Researcher: The target is the C2 domain of human regulating synaptic membrane exocytosis protein 2: LSGQLSIKLWFDKVGHQLIVTILGAKDLPSREDGRPRNPYVKIYFLPDRSDKNKRRTKTVKKTLEPKWNQTFIYSPVHRREFRERMLEITLWDQARVREEESEFLGEILIELETALLDDEPHWY

The starting nanobody, numbered sequentially like the target, is: DVQLVESGGGLVQPGGSLRLSCAASGFTLSTSKMGWFRQAPGKEREFIGTISIFRGRTWYAVSEKGRFTISRDNSKNTLYLQMNSLRPEDTAVYYCAREIDRPDDDDSHYWGQGTLVTVSS

Computed backbone of the complex, before any changes:
Amino acid sequence: LSGQLSIKLWFDKVGHQLIVTILGAKDLPSREDGRPRNPYVKIYFLPDRSDKNKRRTKTVKKTLEPKWNQTFIYSPVHRREFRERMLEITLWDQARVREEESEFLGEILIELETALLDDEPHWY
Amino acid sequence: DVQLVESGGGLVQPGGSLRLSCAASGFTLSTSKMGWFRQAPGKEREFIGTISIFRGRTWYAVSEKGRFTISRDNSKNTLYLQMNSLRPEDTAVYYCAREIDRPDDDDSHYWGQGTLVTVSS
């Protein structure tokens, strides 16, 4: 992914919360058969890949420009751990048949130490 | 059929090096989200690191402190873990993993069988 996923990030130092908003995506490629995608986003707050840290947006059906506008909160998070933490944000196309795998569309890796924590939309 | 086969484990002395391989079949490794994990006896599986799609950017859990390097060879559909300066606490079964997702299944990883690394004097 390059410039296709719009995200806002904010760190509430007083509340010890990392606040992640997944706004939307643009310019997604259609499927090989020409059909539109059913996009959703998964988030892991590394190094923890347990279900407790996993977050998932709703799926938006039949679009190449999904708008989710979903906010996720990680708590507690302290400024001293930023050097050791990363947001792994992955984009998927939900399978139409329940036994099929969803298609992986791409990823954004955001290291907290250098992240833009300004609560403004940025394209990744 | 999707298959991940780890190899290269074994007994090594402290300070030694090993290179683990993960041969993938049934899918294209370079377009899949891949990572390395390990599980020491009596402990939960621990994330080691991941490699990004297309550009090969890597990220590692801090506990490795630059001793481990993930790489891939797309022509061989194979993922590697180079481990240097090994210590007894690195003793574990090492797994490569492919991230997956299915509508009716919450399991987010396809795991290989693992390869045992024993670091002992």
């Amino acid at each position: 992914l390059s410039g296709q996923l719009s995200i806002k990030l904010w760190f509430d130092k007083v509340g010890h919360q990392l606040i992640v908003t997944i706004l939307g995506a643009k310019d997604l490629p259609s499927r090989e058969d020409g059909r539109p995608r059913n996009p959703y986003v998964k988030i892991y707050f590394l190094p923890d890949r347990s279900d407790k840290n996993k977050r998932r947006t709703k799926t938006v059906k039949k679009t190449l420009e999904p708008k989710w506008n979903q906010t996720f909160i990680y708590s507690p998070v302290h400024r001293r751990e930023f050097r050791e933490r990363m947001l792994e944000i992955t984009l998927w196309d939900q399978a139409r048949v329940r036994e099929e795998e969803s298609e992986f569309l791409g990823e954004i890796l955001i290291e907290l130490e250098t992240a833009l924590l300004d609560d403004e939309p940025h394209w990744y | 059929d999707v298959q991940l086969v780890e190899s290269g484990g074994g007994l090594v002395q402290p300070g030694g090096s090993l290179r683990l391989s993960c041969a993938a079949s049934g899918f294209t490794l370079s377009t899949s989200k891949m990572g390395w994990f390990r599980q020491a006896p009596g402990k939960e599986r621990e994330f080691i690191g991941t490699i990004s799609i297309f550009r090969g950017r890597t990220w590692y859990a801090v506990s490795e402190k630059g001793r481990f390097t993930i790489s891939r060879d797309n022509s061989k559909n194979t993922l590697y873990l180079q481990m240097n300066s090994l210590r007894p606490e690195d003793t574990a079964v090492y797994y490569c993993a492919r991230e997956i997702d299915r509508p009716d299944d919450d399991d987010s990883h396809y795991w290989g069988q693992g390869t045992l690394v024993t670091v002992s004097s």

Modeller: Every structure and binding outcome here is a computer prediction, not a measurement.

Researcher: In the binder, CDR1's Lys33 forms salt bridges with target Glu88 and Glu107. In CDR3, Arg98 pairs with target Glu101, and Pro103 rests on target Ala95 and Arg98. Good or bad for binding: Lys33→His, Arg98→Lys and Pro103→Tyr?

Modeller: Very bad, by prediction. No reliable bound arrangement emerges, so contacts cannot explain the loss. The start remains the incumbent, the best design so far.

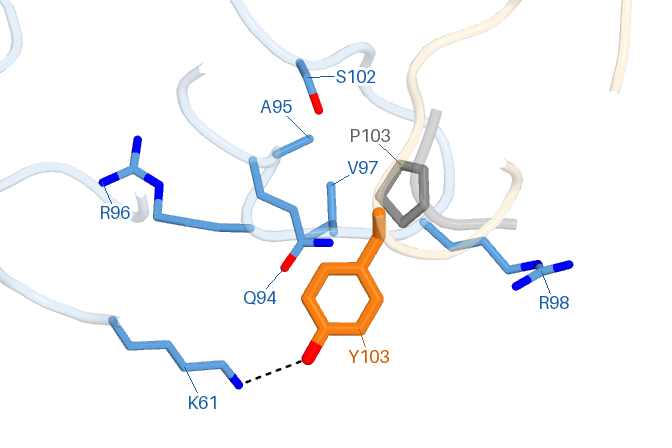
Pro103→Tyr near target Ala95 and Arg98, with the old side chain gray, the new one orange and target residues blue. Each close-up shows one of several predicted models, with close polar atoms joined by dashes; only those that persist from model to model count as bonds in the text.

Researcher: Binder Thr31 grazes target Phe104, Trp59 in CDR2 lies against target Leu46, Pro47 and Met86, and His109 in CDR3 hydrogen-bonds to target Arg49. Say what Thr31→Trp, Trp59→Tyr and His109→Glu do to the interaction.

Modeller: They are predicted to loosen it greatly. The binder cannot be placed with confidence, leaving the cause open.

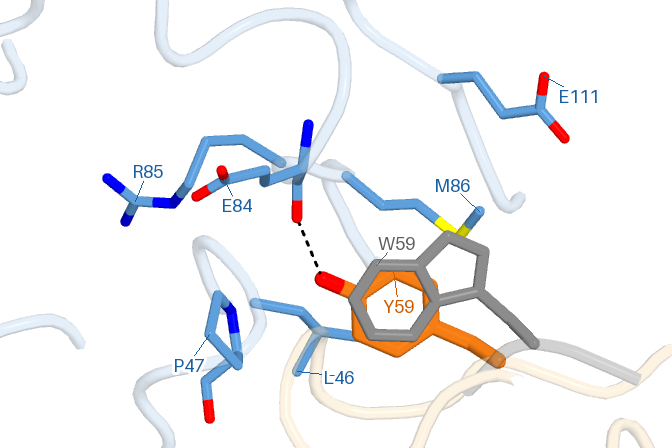
Trp59→Tyr beside target Leu46, Pro47 and Met86.

Researcher: Binder Asp106, in CDR3, has a backbone hydrogen bond with target Lys54. Which way does affinity move with Asp106→Tyr?

Modeller: Predicted affinity stays about put, and the incumbent stands. Tyrosine only brushes target Asp51 and Lys54, so its ring probably adds little.

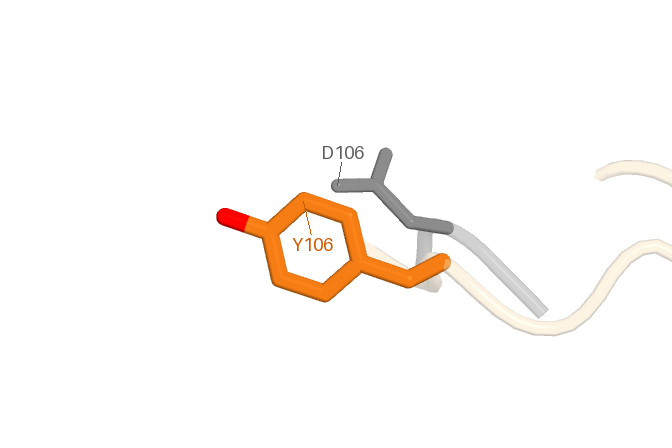
Asp106→Tyr, with no target residue close enough to draw.

Researcher: Any binding penalty from Lys33→Ile, which removes the charge paired with target Glu88 and Glu107?

Modeller: None is predicted, and no bonus either, so lysine stays. Isoleucine fits against target Thr90, Phe104 and Glu107, and that packing may offset the lost salt bridges.

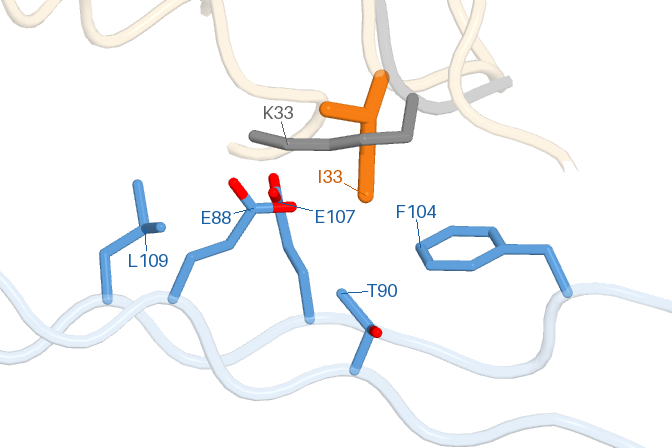
Lys33→Ile among target Glu88, Thr90, Phe104 and Glu107.

Researcher: Binder Arg57, in CDR2, pairs with target Glu111, binder Arg98 with target Glu101, and Pro103 meets target Ala95 and Arg98. Are Arg57→Tyr, Arg98→Lys and Pro103→Tyr good or bad?

Modeller: Bad for predicted binding. Tyr57 hydrogen-bonds to target Glu111 and Tyr103 spreads along the target loop from Ala95 to Arg98, but Lys98 hardly reaches target Glu101. The extra packing may not repay the lost salt bridges.

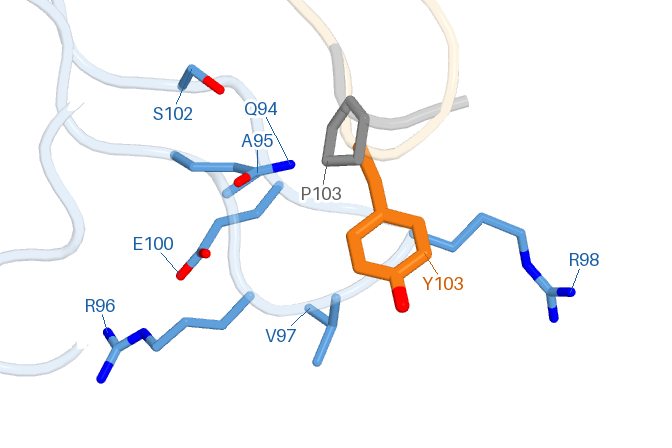
Pro103→Tyr along target Ala95, Arg96, Val97 and Arg98.

Researcher: Binder Phe54, in CDR2, has no steady partner. Asp101 in CDR3 binds target Tyr40 and forms a salt bridge with target Lys42, while His109 meets target Arg49. What do Phe54→Arg, Asp101→Asn and His109→Tyr do to the interaction?

Modeller: They tighten it in the prediction, and this becomes the incumbent. Asn101 hydrogen-bonds to target Lys42 and keeps the contacts with target Trp92 and Ser102. Tyr109 hydrogen-bonds to target Arg49, and Arg54 finds no lasting partner. These contacts don't single out a cause.

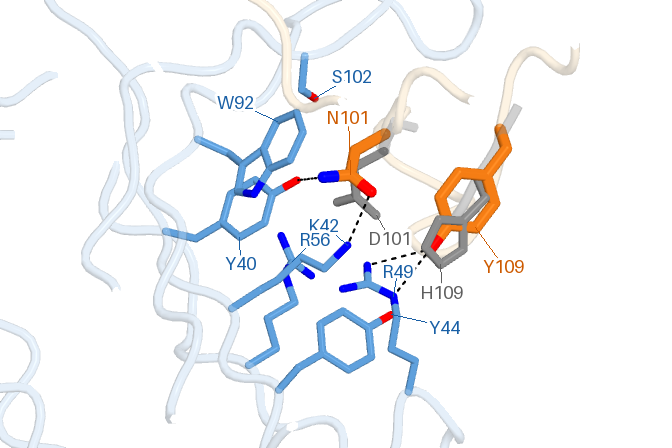
Asp101→Asn and His109→Tyr with target Lys42, Arg49, Trp92 and Ser102.

Researcher: Binder Thr31 skims target Phe104, Ser52 in CDR2 touches target Glu107, and Asp107 in CDR3 binds target Tyr44 and Lys54. Where does affinity go with Thr31→Tyr, Ser52→His and Asp107→Phe?

Modeller: Sharply downward, as modelled. Tyr31 stays peripheral, and Phe107 trades a hydrogen bond and salt bridge for packing. His52 gains a backbone hydrogen bond with target Glu107 while binder Ile53 loses its own, along with its packing. Crowding in CDR2 and lost polar contacts could both contribute.

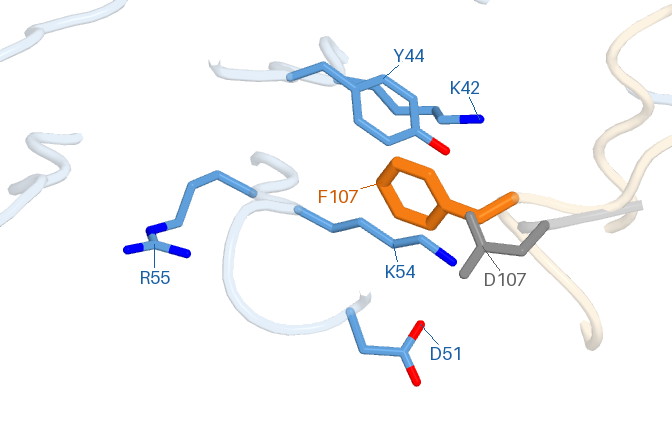
Asp107→Phe near target Lys42, Tyr44 and Lys54.

Researcher: Binder Asn101 bonds to target Lys42, while Asp106 and Asp107 pair with target Arg56 and Lys54. Any penalty from Asn101→Asp, Asp106→Ser and Asp107→Gly?

Modeller: Neither penalty nor bonus is expected, so the incumbent holds. Asp101 restores the salt bridge to target Lys42, while Ser106 and Gly107 disengage. Binder Asp105 picks up target Lys54, suggesting that this loop's acids can cover for one another.

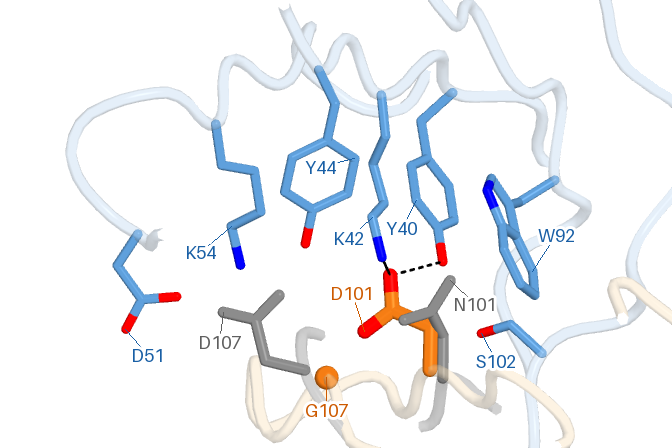
Asn101→Asp and Asp107→Gly with target Tyr40, Lys42 and Lys54.

Researcher: Binder Ile53, in CDR2, sits against target Phe104 and Gly106, with a backbone hydrogen bond to target Glu107. Good or bad: Ile53→Trp?

Modeller: Bad for computed binding. Tryptophan keeps those contacts and adds target Leu105, though binder Phe47 loses target Leu46. The local contacts don't explain the drop, but the bulk may disturb how the binder sits.

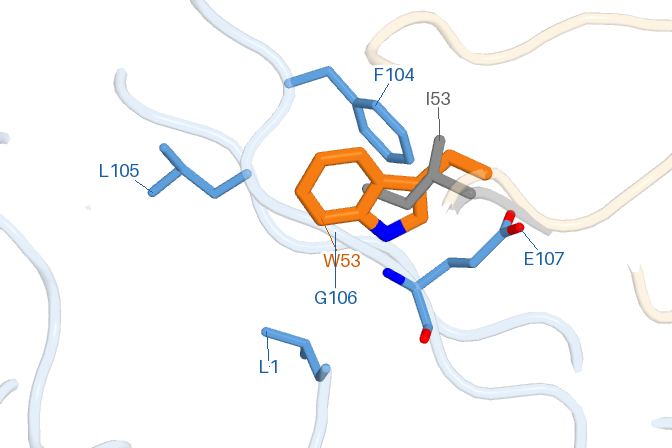
Ile53→Trp beside target Phe104, Leu105, Gly106 and Glu107.

Researcher: In CDR3, Ile100 leans on target Glu101, and Asp106 and Asp107 pair with target Arg56 and Lys54. Say what Ile100→His, Asp106→Glu and Asp107→Gln do to the interaction.

Modeller: They loosen the modelled interaction. His100 still meets target Glu101, and Gln107 hydrogen-bonds to target Asp51. Glu106 has a backbone bond with target Lys54 but also lies near that aspartate. Lost salt bridges and repulsion between acids are plausible costs.

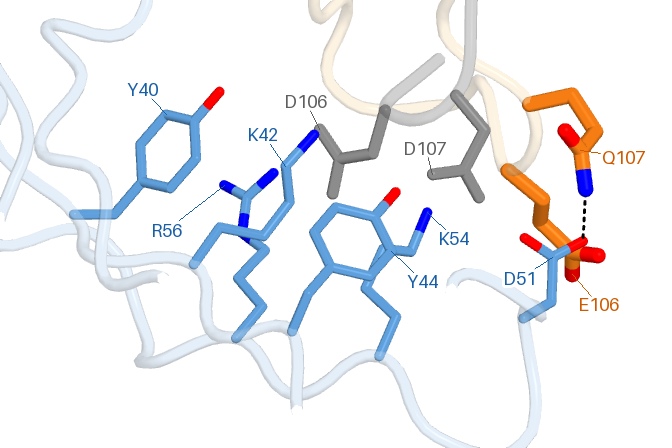
Asp107→Gln and Asp106→Glu near target Asp51, Lys54 and Arg56.

Researcher: Binder Asp104, in CDR3, lies against target Arg98 in a salt bridge. Which direction does affinity take with Asp104→Ala?

Modeller: Slightly upward in the prediction, giving a new incumbent. Alanine still touches target Arg98, and their backbones now share a hydrogen bond. A small side chain may let the loops fit together well enough to outweigh the lost charge pair.

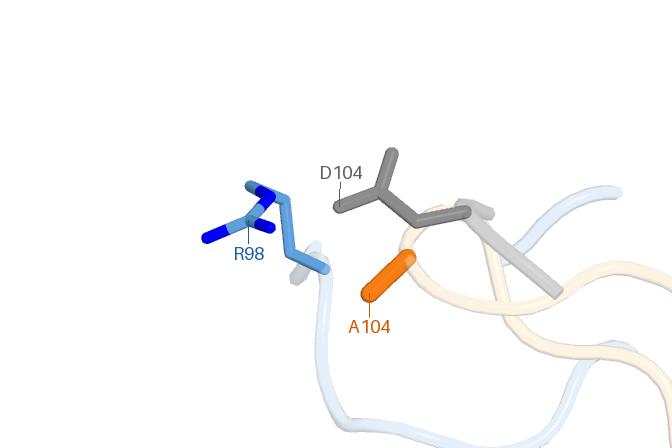
Asp104→Ala beside target Arg98.

Researcher: Binder Arg102, in CDR3, runs along target Glu99, Glu100 and Glu101, hydrogen-bonding to the backbone of the first. Any penalty from Arg102→Ile?

Modeller: Yes, a slight predicted penalty. Isoleucine keeps target Glu100 and Glu101 but loses Glu99. This acidic loop probably prefers a positive side chain that donates hydrogen bonds.

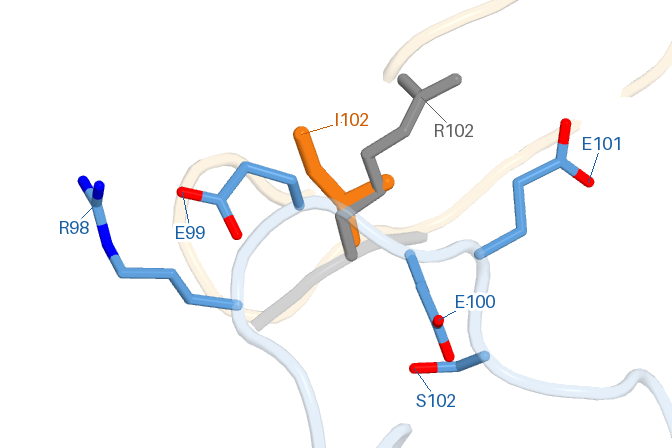
Arg102→Ile along target Glu99, Glu100 and Glu101.

Researcher: Binder Thr31 grazes target Phe104, Arg54 just reaches target Leu1 and Ser2, and Asp107 binds target Lys42, Tyr44 and Lys54. Good or bad: Thr31→Phe, Arg54→Thr and Asp107→Gln?

Modeller: Very bad for predicted binding. Phe31 remains marginal, Thr54 meets target Phe104, and Gln107 has no stable partner. Losing the acid may hurt, though glycine there is tolerated alongside different mutations, so the blame is uncertain.

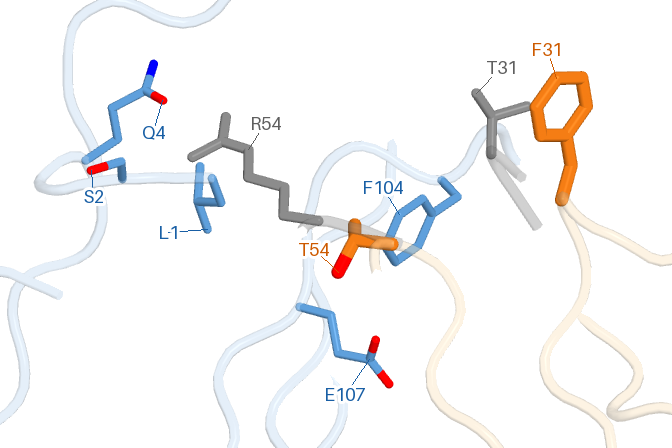
Arg54→Thr and Thr31→Phe near target Leu1, Ser2 and Phe104.

Researcher: Binder Lys33 pairs with target Glu88 and Glu107, Ala104 bonds to the backbone of target Arg98, and Asp105 has no steady contact. What do Lys33→Thr, Ala104→Asp and Asp105→Ser do to the interaction?

Modeller: They are computed to loosen it severely. The binder shifts, with Thr33 only brushing target Arg49 and Ser105 unengaged. Asp104 regains its salt bridge to target Arg98 but loses their backbone bond. That reversal may contribute, though this step cannot separate it from the shift.

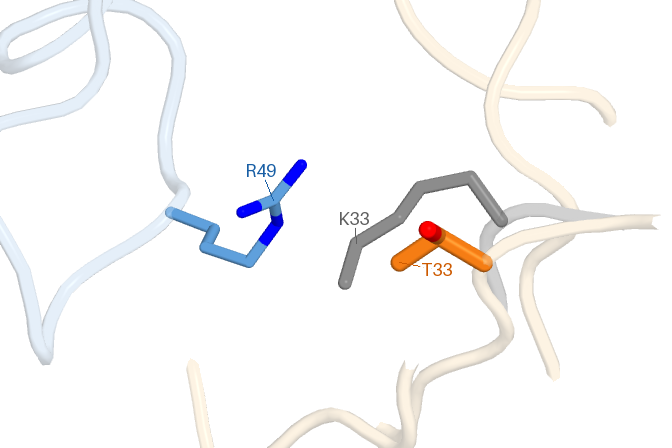
Lys33→Thr near target Arg49, with the old binder laid onto the new pose.

Researcher: Binder Leu29, in CDR1, has no regular partner, Lys33 pairs with target Glu88 and Glu107, and Ile53 touches target Phe104 and Gly106. Which way does affinity move with Leu29→Phe, Lys33→Thr and Ile53→Trp?

Modeller: Slightly upward, as predicted, and this becomes the incumbent. The binder settles differently: Phe29 stays unengaged, Thr33 skims target Arg49, and Trp53 rests on target Phe104. Binder Arg54 now pairs with target Glu88 and Glu107, perhaps standing in for the lysine. Since Ile53→Trp alone lowers predicted binding, its effect seems to depend on context.

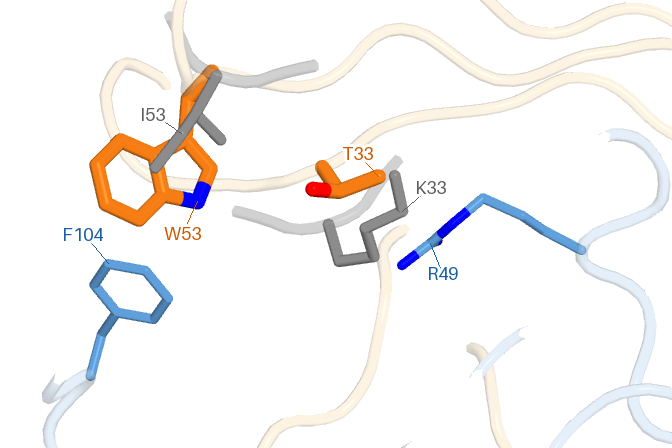
Lys33→Thr and Ile53→Trp near target Arg49 and Phe104, with the old binder laid onto the new pose.

Researcher: In CDR3, Asn101 bonds to target Lys42, Pro103 nestles against target Tyr40, Arg56 and Gln94, and Ser108 hydrogen-bonds to target Asp51 and Lys54. Any penalty from Asn101→Asp, Pro103→Gly and Ser108→Phe?

Modeller: Yes, a large one is predicted. Asp101 forms a salt bridge with target Lys42, but Gly103 makes only backbone bonds and Phe108 disengages. Losing proline's packing and rigidity, together with serine's hydrogen bonds, is a likely cost.

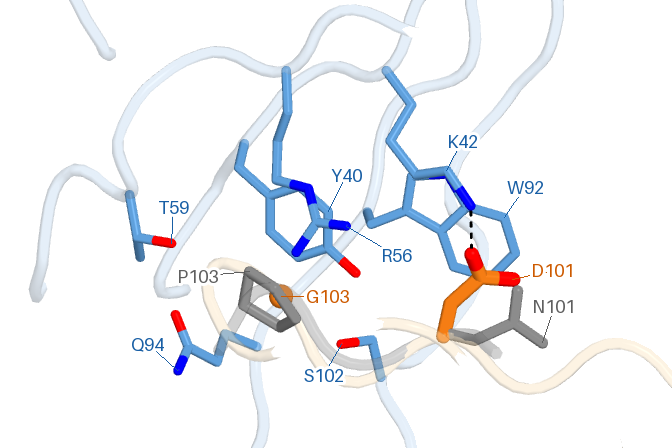
Asn101→Asp and Pro103→Gly among target Tyr40, Lys42, Arg56 and Gln94.

Researcher: Starting from those same incumbent contacts, are Asn101→Asp, Pro103→Gly and Ser108→Tyr good or bad?

Modeller: Very bad for expected binding. Asp101 again pairs with target Lys42, and Gly103 offers only backbone bonds. Tyr108 touches target Asp51 and Lys54 without hydrogen-bonding, so its hydroxyl apparently cannot replace serine's. The glycine may matter just as much.

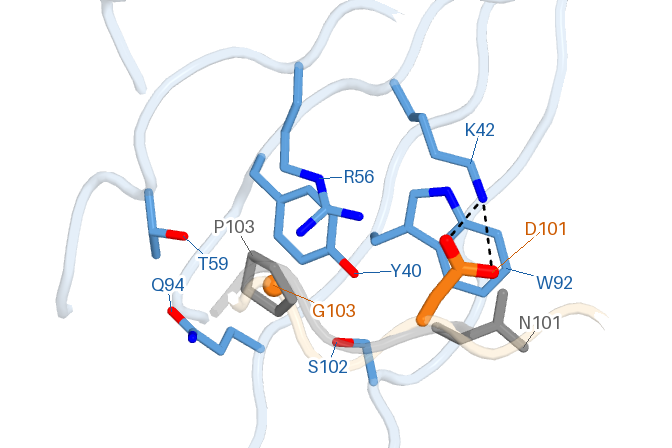
Asn101→Asp and Pro103→Gly with target Tyr40, Lys42, Trp92 and Ser102.

Researcher: Which design ranks highest overall?

Modeller: The one carrying Leu29→Phe, Lys33→Thr, Ile53→Trp, Phe54→Arg, Asp101→Asn, Asp104→Ala and His109→Tyr. It is predicted to bind far better than the start, with a confidently modelled interface: DVQLVESGGGLVQPGGSLRLSCAASGFTFSTSTMGWFRQAPGKEREFIGTISWRRGRTWYAVSEKGRFTISRDNSKNTLYLQMNSLRPEDTAVYYCAREINRPADDDSYYWGQGTLVTVSS

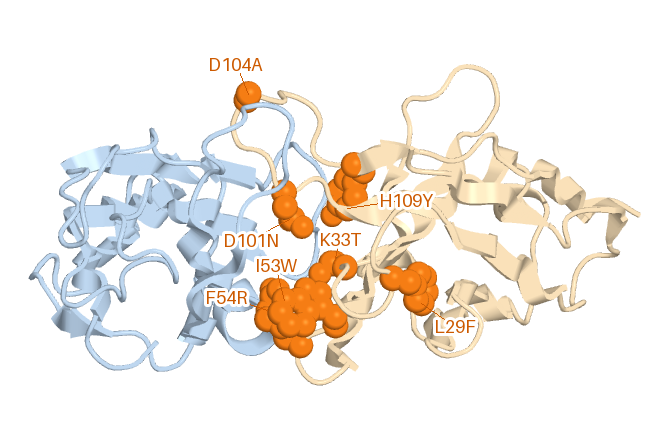
The final complex, with the target pale blue, the binder pale orange and side chains that differ from the start as orange spheres.

Researcher: What does this target want from a binder?

Modeller: The predictions favor a CDR3 that matches the target's charged patches. Binder Arg98 and Arg102 face the acidic loop around target Glu101, while binder Glu99 pairs with target Lys42 and Arg49. Binder position 101 suits asparagine, or in some combinations aspartate, meeting target Lys42, Trp92 and the backbone of Ser102. Compact residues follow: proline at 103, alanine at 104 and a hydrogen-bonding serine at 108, with Tyr109 bonding to target Arg49.

Elsewhere they favor aromatic packing, with binder Phe47 and Trp59 around target Pro47, and Trp53 on target Phe104 in the shifted arrangement. Target Glu88 and Glu107 take a positive partner, Arg54 in the best design, although isoleucine packing can replace the starting Lys33.

They disfavor a hydrophobic replacement for binder Arg102, enlarging position 53 on its own, and glycine at 103 combined with an aromatic at 108. Most of these preferences rest on grouped mutations or on contacts alone, so they apply most safely in this setting.